The target is an HTH HARE-type domain-containing protein from Actinomycetes: MSKRSRRPHNELKNAMRAFLATLDGGHASIAEIKEAIRPVVGTAPDSSYRSALQDERYFERVSRGVFRLRPSDRGDHVGAV

The starting binder is an antibody Fv with heavy and light chains: VH: QVQLVQSGAEVKKPGSSVKVSCKASGGNIRKSVISWVRQAPGQGLEWMGWISPMLDLANYAQKFQGRVIITADESSNTAYMELNSLKSEDTAVYYCAKETSIKTKGGYNYGLHLFLIWGQGTMVTVSS VL: DIVLTQTPLSLPVSLGDQASISCRSSQSLVDSLGNTYLHWYLQKPGQSPKLLIYKVSNRLSGVPDRFSGSGSGTDFTLKISRVEAEDLGVYFCSQNRIFGPSTFGAGTKLELK

In silico complex, binder last:
């Protein structure tokens, strides 16, 4: 059964954060993010991706439709790195 | 530049367990995806599983479900792979590998499970 | 899981020969953006594998232009136009189309006759 199960709280954002973290400060379009995380979180309505990426605690818009991890999230804590 | 240094070679008896460590330096494993790949003598590469510390998520190849546990300790910047119920066919070199992106002229080339950085390998021998 | 089948498993050559290695995937490796997630690694004797070519045909920096990759969908080829001693070893194809399981071909050993 090809499946997308129930989404736990913050599952979509966490998948996006993990993917963007692997880019080591790099950026990705919404379409690229959607495809990269599909094996973990499946498919959601397009508005869900855009809404999740508005969370400025984690994401920084580089240009229209293009995002990266906000620097604080990339390091998490002073001294963590 | 990240470097991955693995624990030393091990000799184990059938039925026992092994836990191989993979310590990173030059980068924080929290933002990484670390895969474990093994290679039996004279054979090909076999992906075992991966961990994303940020996702708090590990996935395992179906063949190893129930026998492998992959963990990470962010405070020591170390990933671990534990393989239980060892059999002689588990004799192999075990590698950890870190994933990263590759920049292209059109932007970043985004591909999870693209293994640019590999540990030196850990030989695990399972024999009576 | 996606199965990658490599042929041949052993490829004896003389230095200067052209070499051709095939990799066939049980499923399409193309995503909705047209990216194709098939990669090639070389493992020289006594070493860890190293990435050579990513996304079918893109050589990693420092990889000589005698290496070329091609293919589409499920059928892929790595060619070496003139084999040199430093090219000897085992070549693996690999896919990362799906975030979960990543898989490798069984390998092709490029060795001297």
């Amino acid at each position: 059964m090809s499946k997308r199960s129930r989404r736990p709280h913050n599952e979509l954002k966490n998948a996006m954060r993990a993917f963007l973290a692997t880019l080591d400060g790099g950026h990705a379009s919404i379409a690229e993010i959607k495809e990269a995380i599909r094996p973990v979180v499946g498919t959601a309505p397009d508005s869900s991706y855009r809404s999740a990426l508005q969370d400025e605690r984690y994401f920084e818009r580089v240009s229209r439709g293009v995002f990266r991890l906000r620097p604080s999230d990339r390091g998490d804590h002073v001294g963590a790195v | 530049q990240v470097q991955l240094v693995q624990s030393g070679a091990e000799v184990k008896k059938p039925g026992s367990s092994v836990k191989v460590s993979c310590k990173a330096s030059g980068g924080n494993i929290r933002k990484s995806v670390i895969s474990w790949v093994r290679q039996a003598p004279g054979q090909g590469l076999e992906w075992m599983g991966w961990i994303s510390p940020m996702l708090d998520l590990a996935n395992y190849a179906q063949k190893f479900q129930g026998r492998v546990i992959i963990t990470a300790d962010e405070s020591s910047n170390t990933a671990y792979m534990e393989l239980n119920s060892l059999k002689s066919e588990d004799t192999a070199v075990y590698y950890c590998a870190k994933e990263t992106s590759i920049k292209t002229k059109g932007g970043y080339n985004y591909g999870l499970h693209l293994f640019l950085i590999w540990g030196q390998g850990t030989m695990v021998t399972v024999s009576s | 899981d996606i199965v990658l089948t490599q042929t041949p498993l052993s490829l004896p050559v003389s230095l200067g020969d052209q070499a051709s290695i095939s990799c066939r995937s049980s499923q399409s490796l193309v995503d909705s953006l047209g990216n194709t997630y098939l990669h090639w690694y070389l493992q020289k004797p006594g070493q860890s594998p190293k990435l050579l070519i990513y996304k079918v045909s893109n050589r990693l920096s420092g990889v000589p232009d005698r290496f070329s990759g091609s293919g589409s969908g499920t059928d892929f080829t790595l060619k070496i136009s003139r084999v040199e001693a430093e090219d000897l070893g085992v070549y693996f194809c690999s896919q990362n189309r799906i975030f979960g399981p990543s898989t490798f071909g069984a390998g092709t050993k490029l060795e001297l006759k």

The site spans helical target residues from N14 to L23 and A31 to V40, the strand residue L69, and the loop residues H27, D73, R74 and D76. Binder residues are labelled heavy or light and numbered sequentially along each chain, without an antibody numbering scheme. All structures and binding outcomes here come from computation, not measurement. Each design is compared with the reference, the best so far. Initially that is the starting Fv, which the prediction cannot place reliably on the target.

The first design makes heavy V33->E and L55->P, and the predicted effect is to reduce binding. These mutations put a charge in CDR-H1 and a rigid proline in CDR-H2, but with no reliable pose before or after, contacts cannot explain the drop.

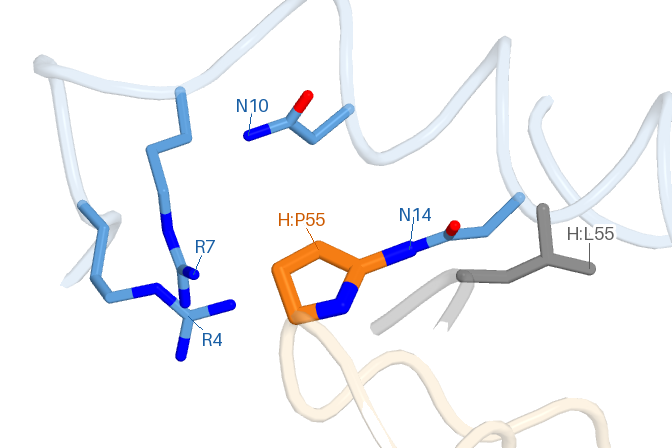
Heavy L55->P near target N10 and N14, with the old binder laid onto the new pose (old side chain gray, new orange, target residues blue). Each close-up shows one of several predicted models, with close polar atoms joined by dashes; the description keeps to bonds found in a majority of the models.

Adding heavy L112->R and light G100->T should leave predicted binding about the same. Both CDR3 loops gain a polar side chain, yet the placement remains uncertain and the reference stays.

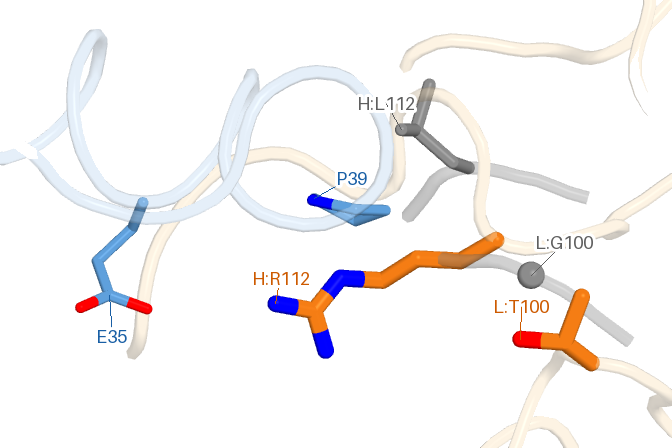
Heavy L112->R and light G100->T with target E35 and P39, the old binder laid onto the new pose.

The design with heavy S101->R and Y110->L plus light D31->P and S32->R is predicted to bind worse. CDR-H3 and CDR-L1 both become more positive, but there is still no dependable interface to interpret.

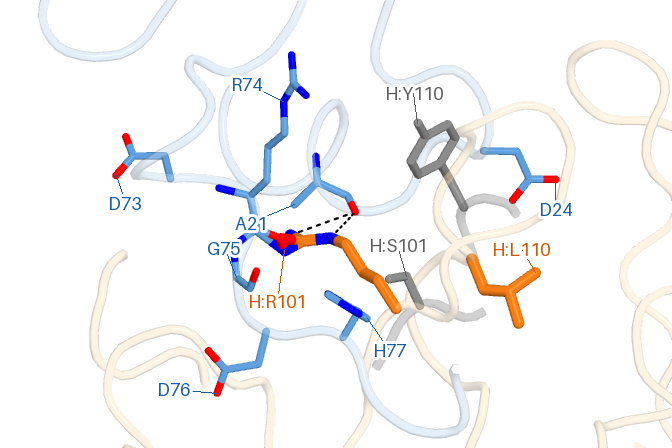
Heavy S101->R and Y110->L near target D24, D73 and D76, the old binder laid onto the new pose.

Applied to the reference, heavy R30->Y with L55->V strongly favors predicted binding. A defined pose appears, with heavy V55 in CDR-H2 resting against target N14, while heavy Y30 makes no lasting contact. The shorter valine may fit against the helix more easily than leucine, although the mutations are not tested separately. This design becomes the reference.

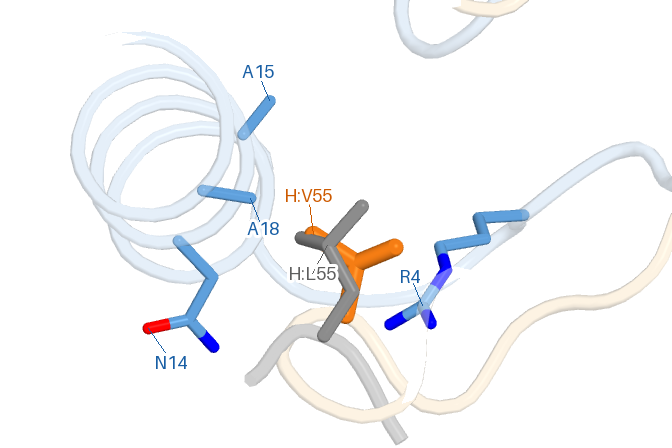
Heavy L55->V beside target N14, A15 and A18.

Combining heavy S52->A with light D31->E, S32->G and F99->Y is predicted to reduce binding. Light F99 in CDR-L3 lies against target A18, F19, I37, P39 and V40. In the shifted pose, the tyrosine keeps only V40, perhaps because its hydroxyl suits this nonpolar patch poorly. Light E31 gains a salt bridge to target R38, but light G32 loses the serine's hydrogen bond to E35. Heavy A52, like the serine, only grazes target A18.

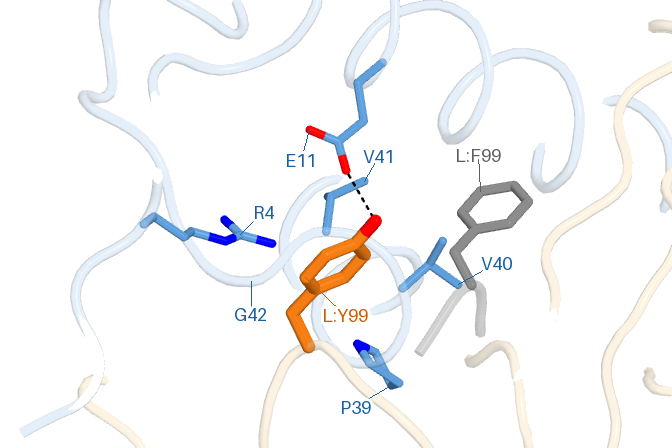
Light F99->Y near target P39 and V40, the old binder laid onto the new pose.

Introducing heavy S32->A and S52->R with light S32->R and F99->V is expected to make binding much weaker. No reliable pose survives. Valine may be too small to cover the patch under light F99, and arginine at heavy 52 brings bulk and charge beside target A18. Light 32 also gives up the serine that bonds to target E35.

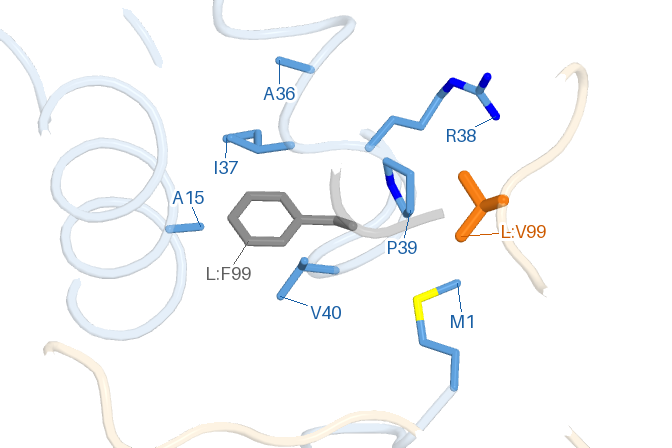
Light F99->V near target I37, P39 and V40, the variant laid onto the reference pose.

The design with heavy S32->T, S52->R and S101->G plus light I98->L is computed to bind far worse. Again the pose is lost. In the reference, heavy S101 hydrogen-bonds to the backbone of target T22, which a glycine side chain cannot do, and light I98 contacts F19 and T22. Heavy S52->R is a suspect because it appears in both collapses, but it never appears alone.

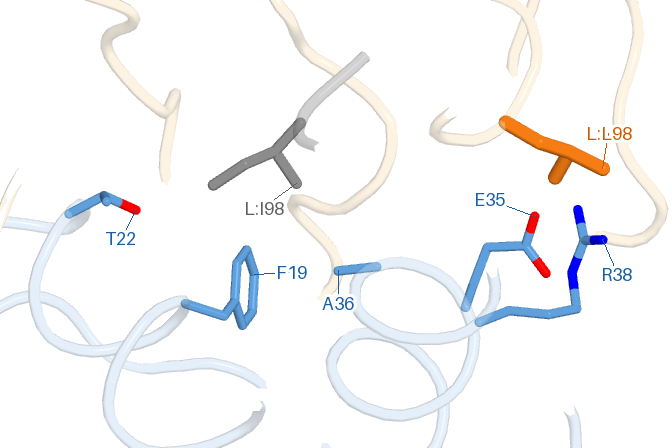
Light I98->L near target F19 and T22, the variant laid onto the reference pose.

Together, heavy Y110->N and light R97->H are predicted to be binding-neutral. Heavy 110 loses most of its contact with target E32. Light 97 gives up a salt bridge to target E35, but also escapes the like charge of R38 and now packs against E35 and A36. Heavy M54 meanwhile reaches target L69. These changes may cancel, and the reference stays.

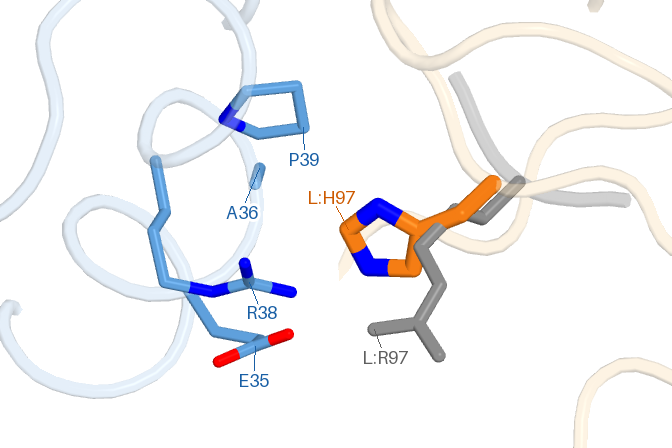
Light R97->H beside target E35, A36 and R38.

The expected effect of heavy Y108->F with light G100->P is to reduce binding. Their faint contacts, with target H27 and P39 respectively, disappear and the pose shifts. Heavy V33 and W50 gain target A18, and heavy M54 gains L69, but heavy H113 and light I98 leave F19, and light R97 loses its salt bridge. Proline may distort CDR-L3 by restricting a backbone that glycine leaves flexible.

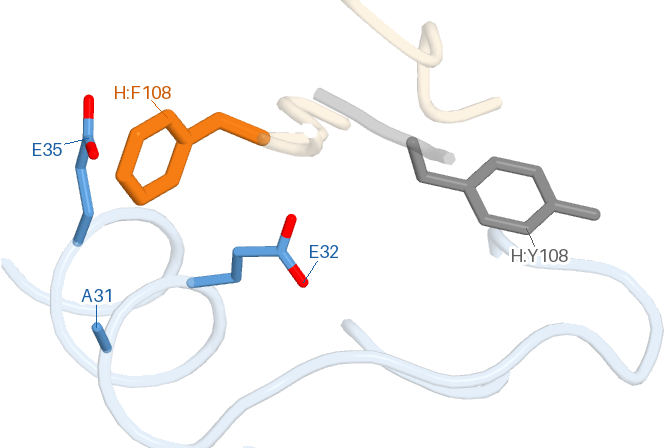
Heavy Y108->F near target A31, E32 and E35, the old binder laid onto the new pose.

Adding heavy D56->W and light S32->Y should make little difference to modelled binding. The tryptophan merely brushes target H77, from a position that had no steady contact. The tyrosine keeps a hydrogen bond to target E35, now involving backbone, and packs against E35 and R38. Both positions seem to have room for a ring without profiting from it, so neither mutation is kept.

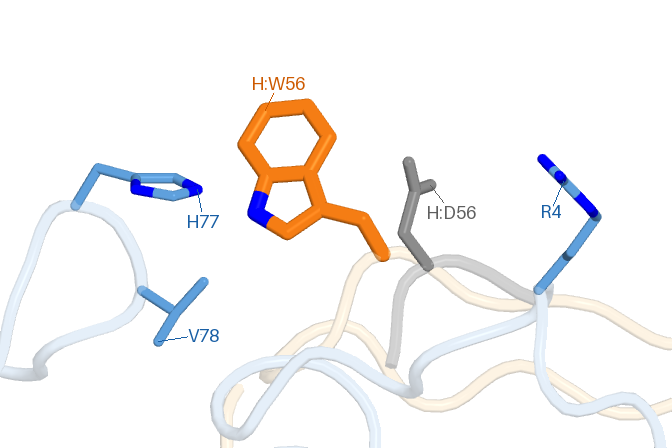
Heavy D56->W near target H77 and V78.

The design with heavy V33->I, S52->M and Y108->F plus light L33->G is expected to bind worse. The three heavy positions turn marginal contacts into real packing, against target T22, A18, and L23 with G26, respectively. However, light G33 abandons the leucine's contacts with target A31, E32 and E35, the pose shifts, and heavy H113 leaves F19. Those losses plausibly outweigh the new packing.

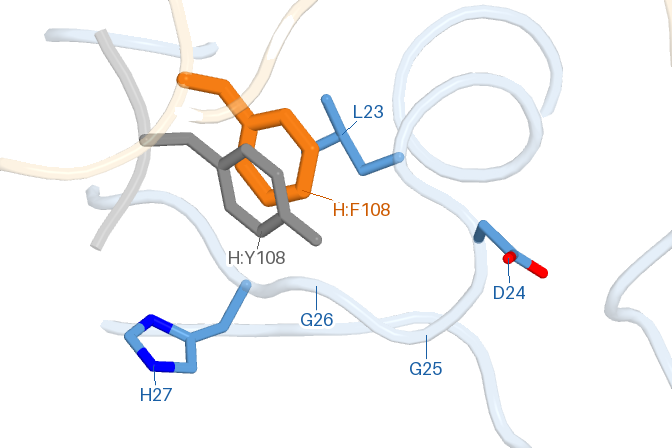
Heavy Y108->F beside target L23, G26 and H27.

Pairing heavy V55->I with light G100->D strongly disfavors predicted binding. Isoleucine still touches target N14, and the aspartate trades a glancing contact with P39 for a salt bridge to R4. But the binder moves, separating heavy H113 from target F19, light L33 from E32, and light R97 from E35. A new salt bridge may be poor compensation for a displaced interface.

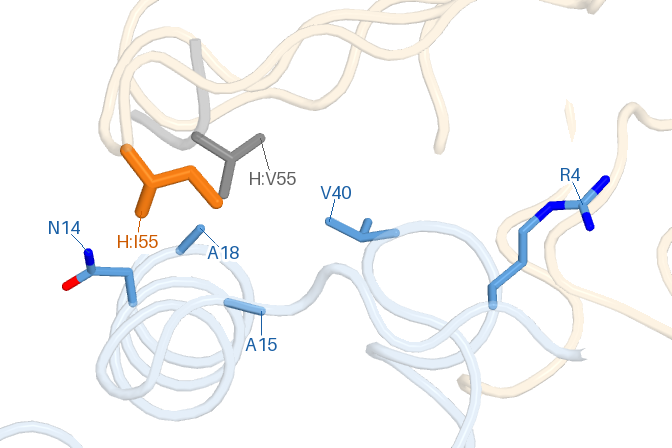
Heavy V55->I near target R4, N14 and A18.

Making heavy V55->A with light D31->L, S32->D and R97->L does essentially nothing to predicted binding. The alanine sits loosely by target N14, A15 and A18. Light L31 keeps contact with target E35 without the aspartate's charge repulsion, and light D32 swaps its bond to E35 for a salt bridge to R38. Light L97 loses contact, but the backbone of light L33 and light Y37 pick up hydrogen bonds to target E35. This polar edge apparently accepts several arrangements, and the reference stays.

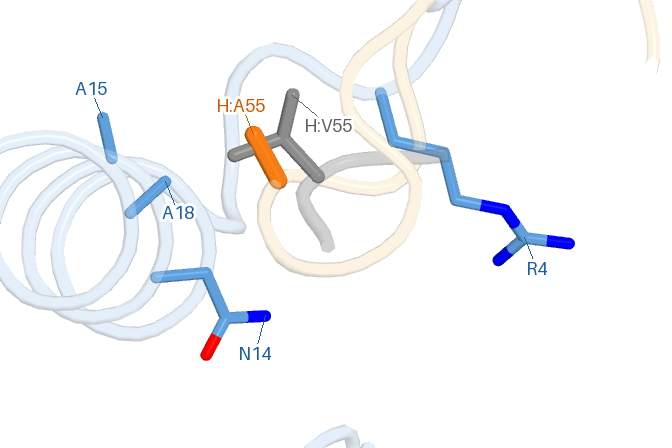
Heavy V55->A beside target N14, A15 and A18.

Adding heavy Y30->R and Y108->R is expected to make binding tighter. The restored heavy R30 forms a salt bridge with target D73, despite the nearby R17, where tyrosine had no steady contact. Heavy 108 moves from grazing target H27 to grazing E32, whose negative charge may suit arginine. Heavy M54 gains target L69, and light R97 moves clear of R38. Both mutations enter the reference. Since heavy Y30 proves dispensable, the earlier leap more likely came from heavy L55->V.

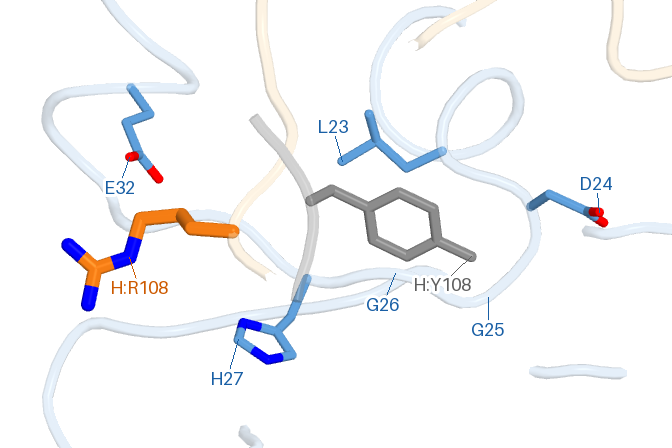
Heavy Y108->R near target H27 and E32.

The design with heavy N28->S, L57->M and L116->A plus light N96->S is predicted to bind better. Only heavy 57 touches the target, exchanging packing against V40 for slight contact with A15 and A18, while light R97 approaches the like-charged R38 again. The contacts do not explain the gain. All four mutations are carried into the reference.

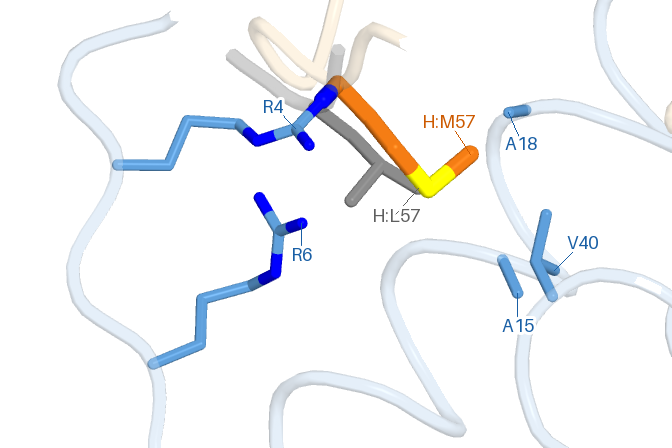
Heavy L57->M near target A15, A18 and V40.

Applied to that reference, heavy K31->T, V55->D and K103->H with light L33->R strongly disfavor predicted binding. The pose becomes unreliable. In the reference, heavy K31 packs against target A21 and shares a backbone hydrogen bond with T22, heavy V55 meets N14 and R17, and light L33 covers A31, E32 and E35. Heavy K103 has no steady contact. Charging two nonpolar packing positions may be costly even with opposite charges nearby, though no single mutation can be blamed.

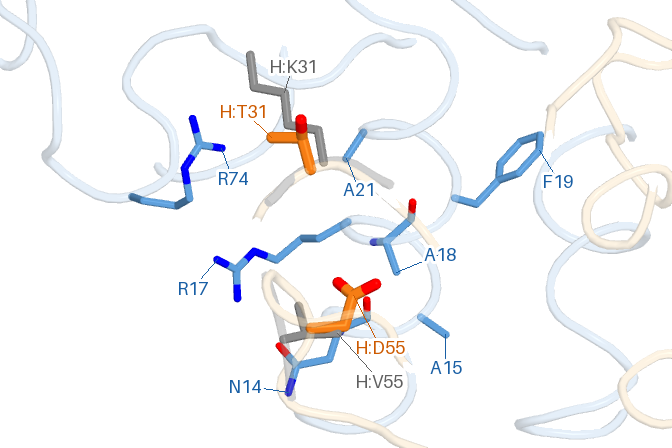
Heavy V55->D and K31->T near target N14, R17 and A21, the variant laid onto the reference pose.

The best design overall carries heavy N28->S, L55->V, L57->M, Y108->R and L116->A, plus light N96->S. It has a confidently modelled interface and is predicted to bind far better than the start.

Its sequence is: VH: QVQLVQSGAEVKKPGSSVKVSCKASGGSIRKSVISWVRQAPGQGLEWMGWISPMVDMANYAQKFQGRVIITADESSNTAYMELNSLKSEDTAVYYCAKETSIKTKGGRNYGLHLFAIWGQGTMVTVSS VL: DIVLTQTPLSLPVSLGDQASISCRSSQSLVDSLGNTYLHWYLQKPGQSPKLLIYKVSNRLSGVPDRFSGSGSGTDFTLKISRVEAEDLGVYFCSQSRIFGPSTFGAGTKLELK

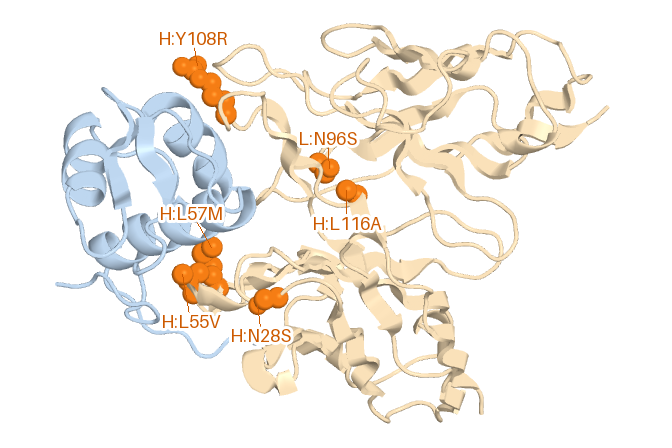
The final complex, with the target pale blue, the binder pale orange, and side chains that differ from the start as orange spheres.

The predictions favor a binder that covers the target's nonpolar helical surface. Light 99 appears to need a hydrophobic ring, with phenylalanine spanning target A18, F19, I37 and V40. Heavy W50 also covers V40, and heavy L112 covers F19 and L23. Heavy K31, heavy E99 and light I98 gather around target T22, with heavy S101 and N109 against L23. Heavy 55 seems best kept small and uncharged, valine or perhaps alanine, beside target N14, while the flexible heavy M54 reaches R17, A21 and L69.

At the edges, the predictions favor leucine at light 33 against target A31, E32 and E35, and arginines at heavy 30 and 108, which finally meet D76 and H27. Light 31, 32 and 97, near target E35 and R38, tolerate more variety. The changes to avoid, all inferred from combined mutations, are bulk at heavy 52, charge at heavy 55 or light 33, proline or aspartate at light 100, and anything that loosens the packing on target F19.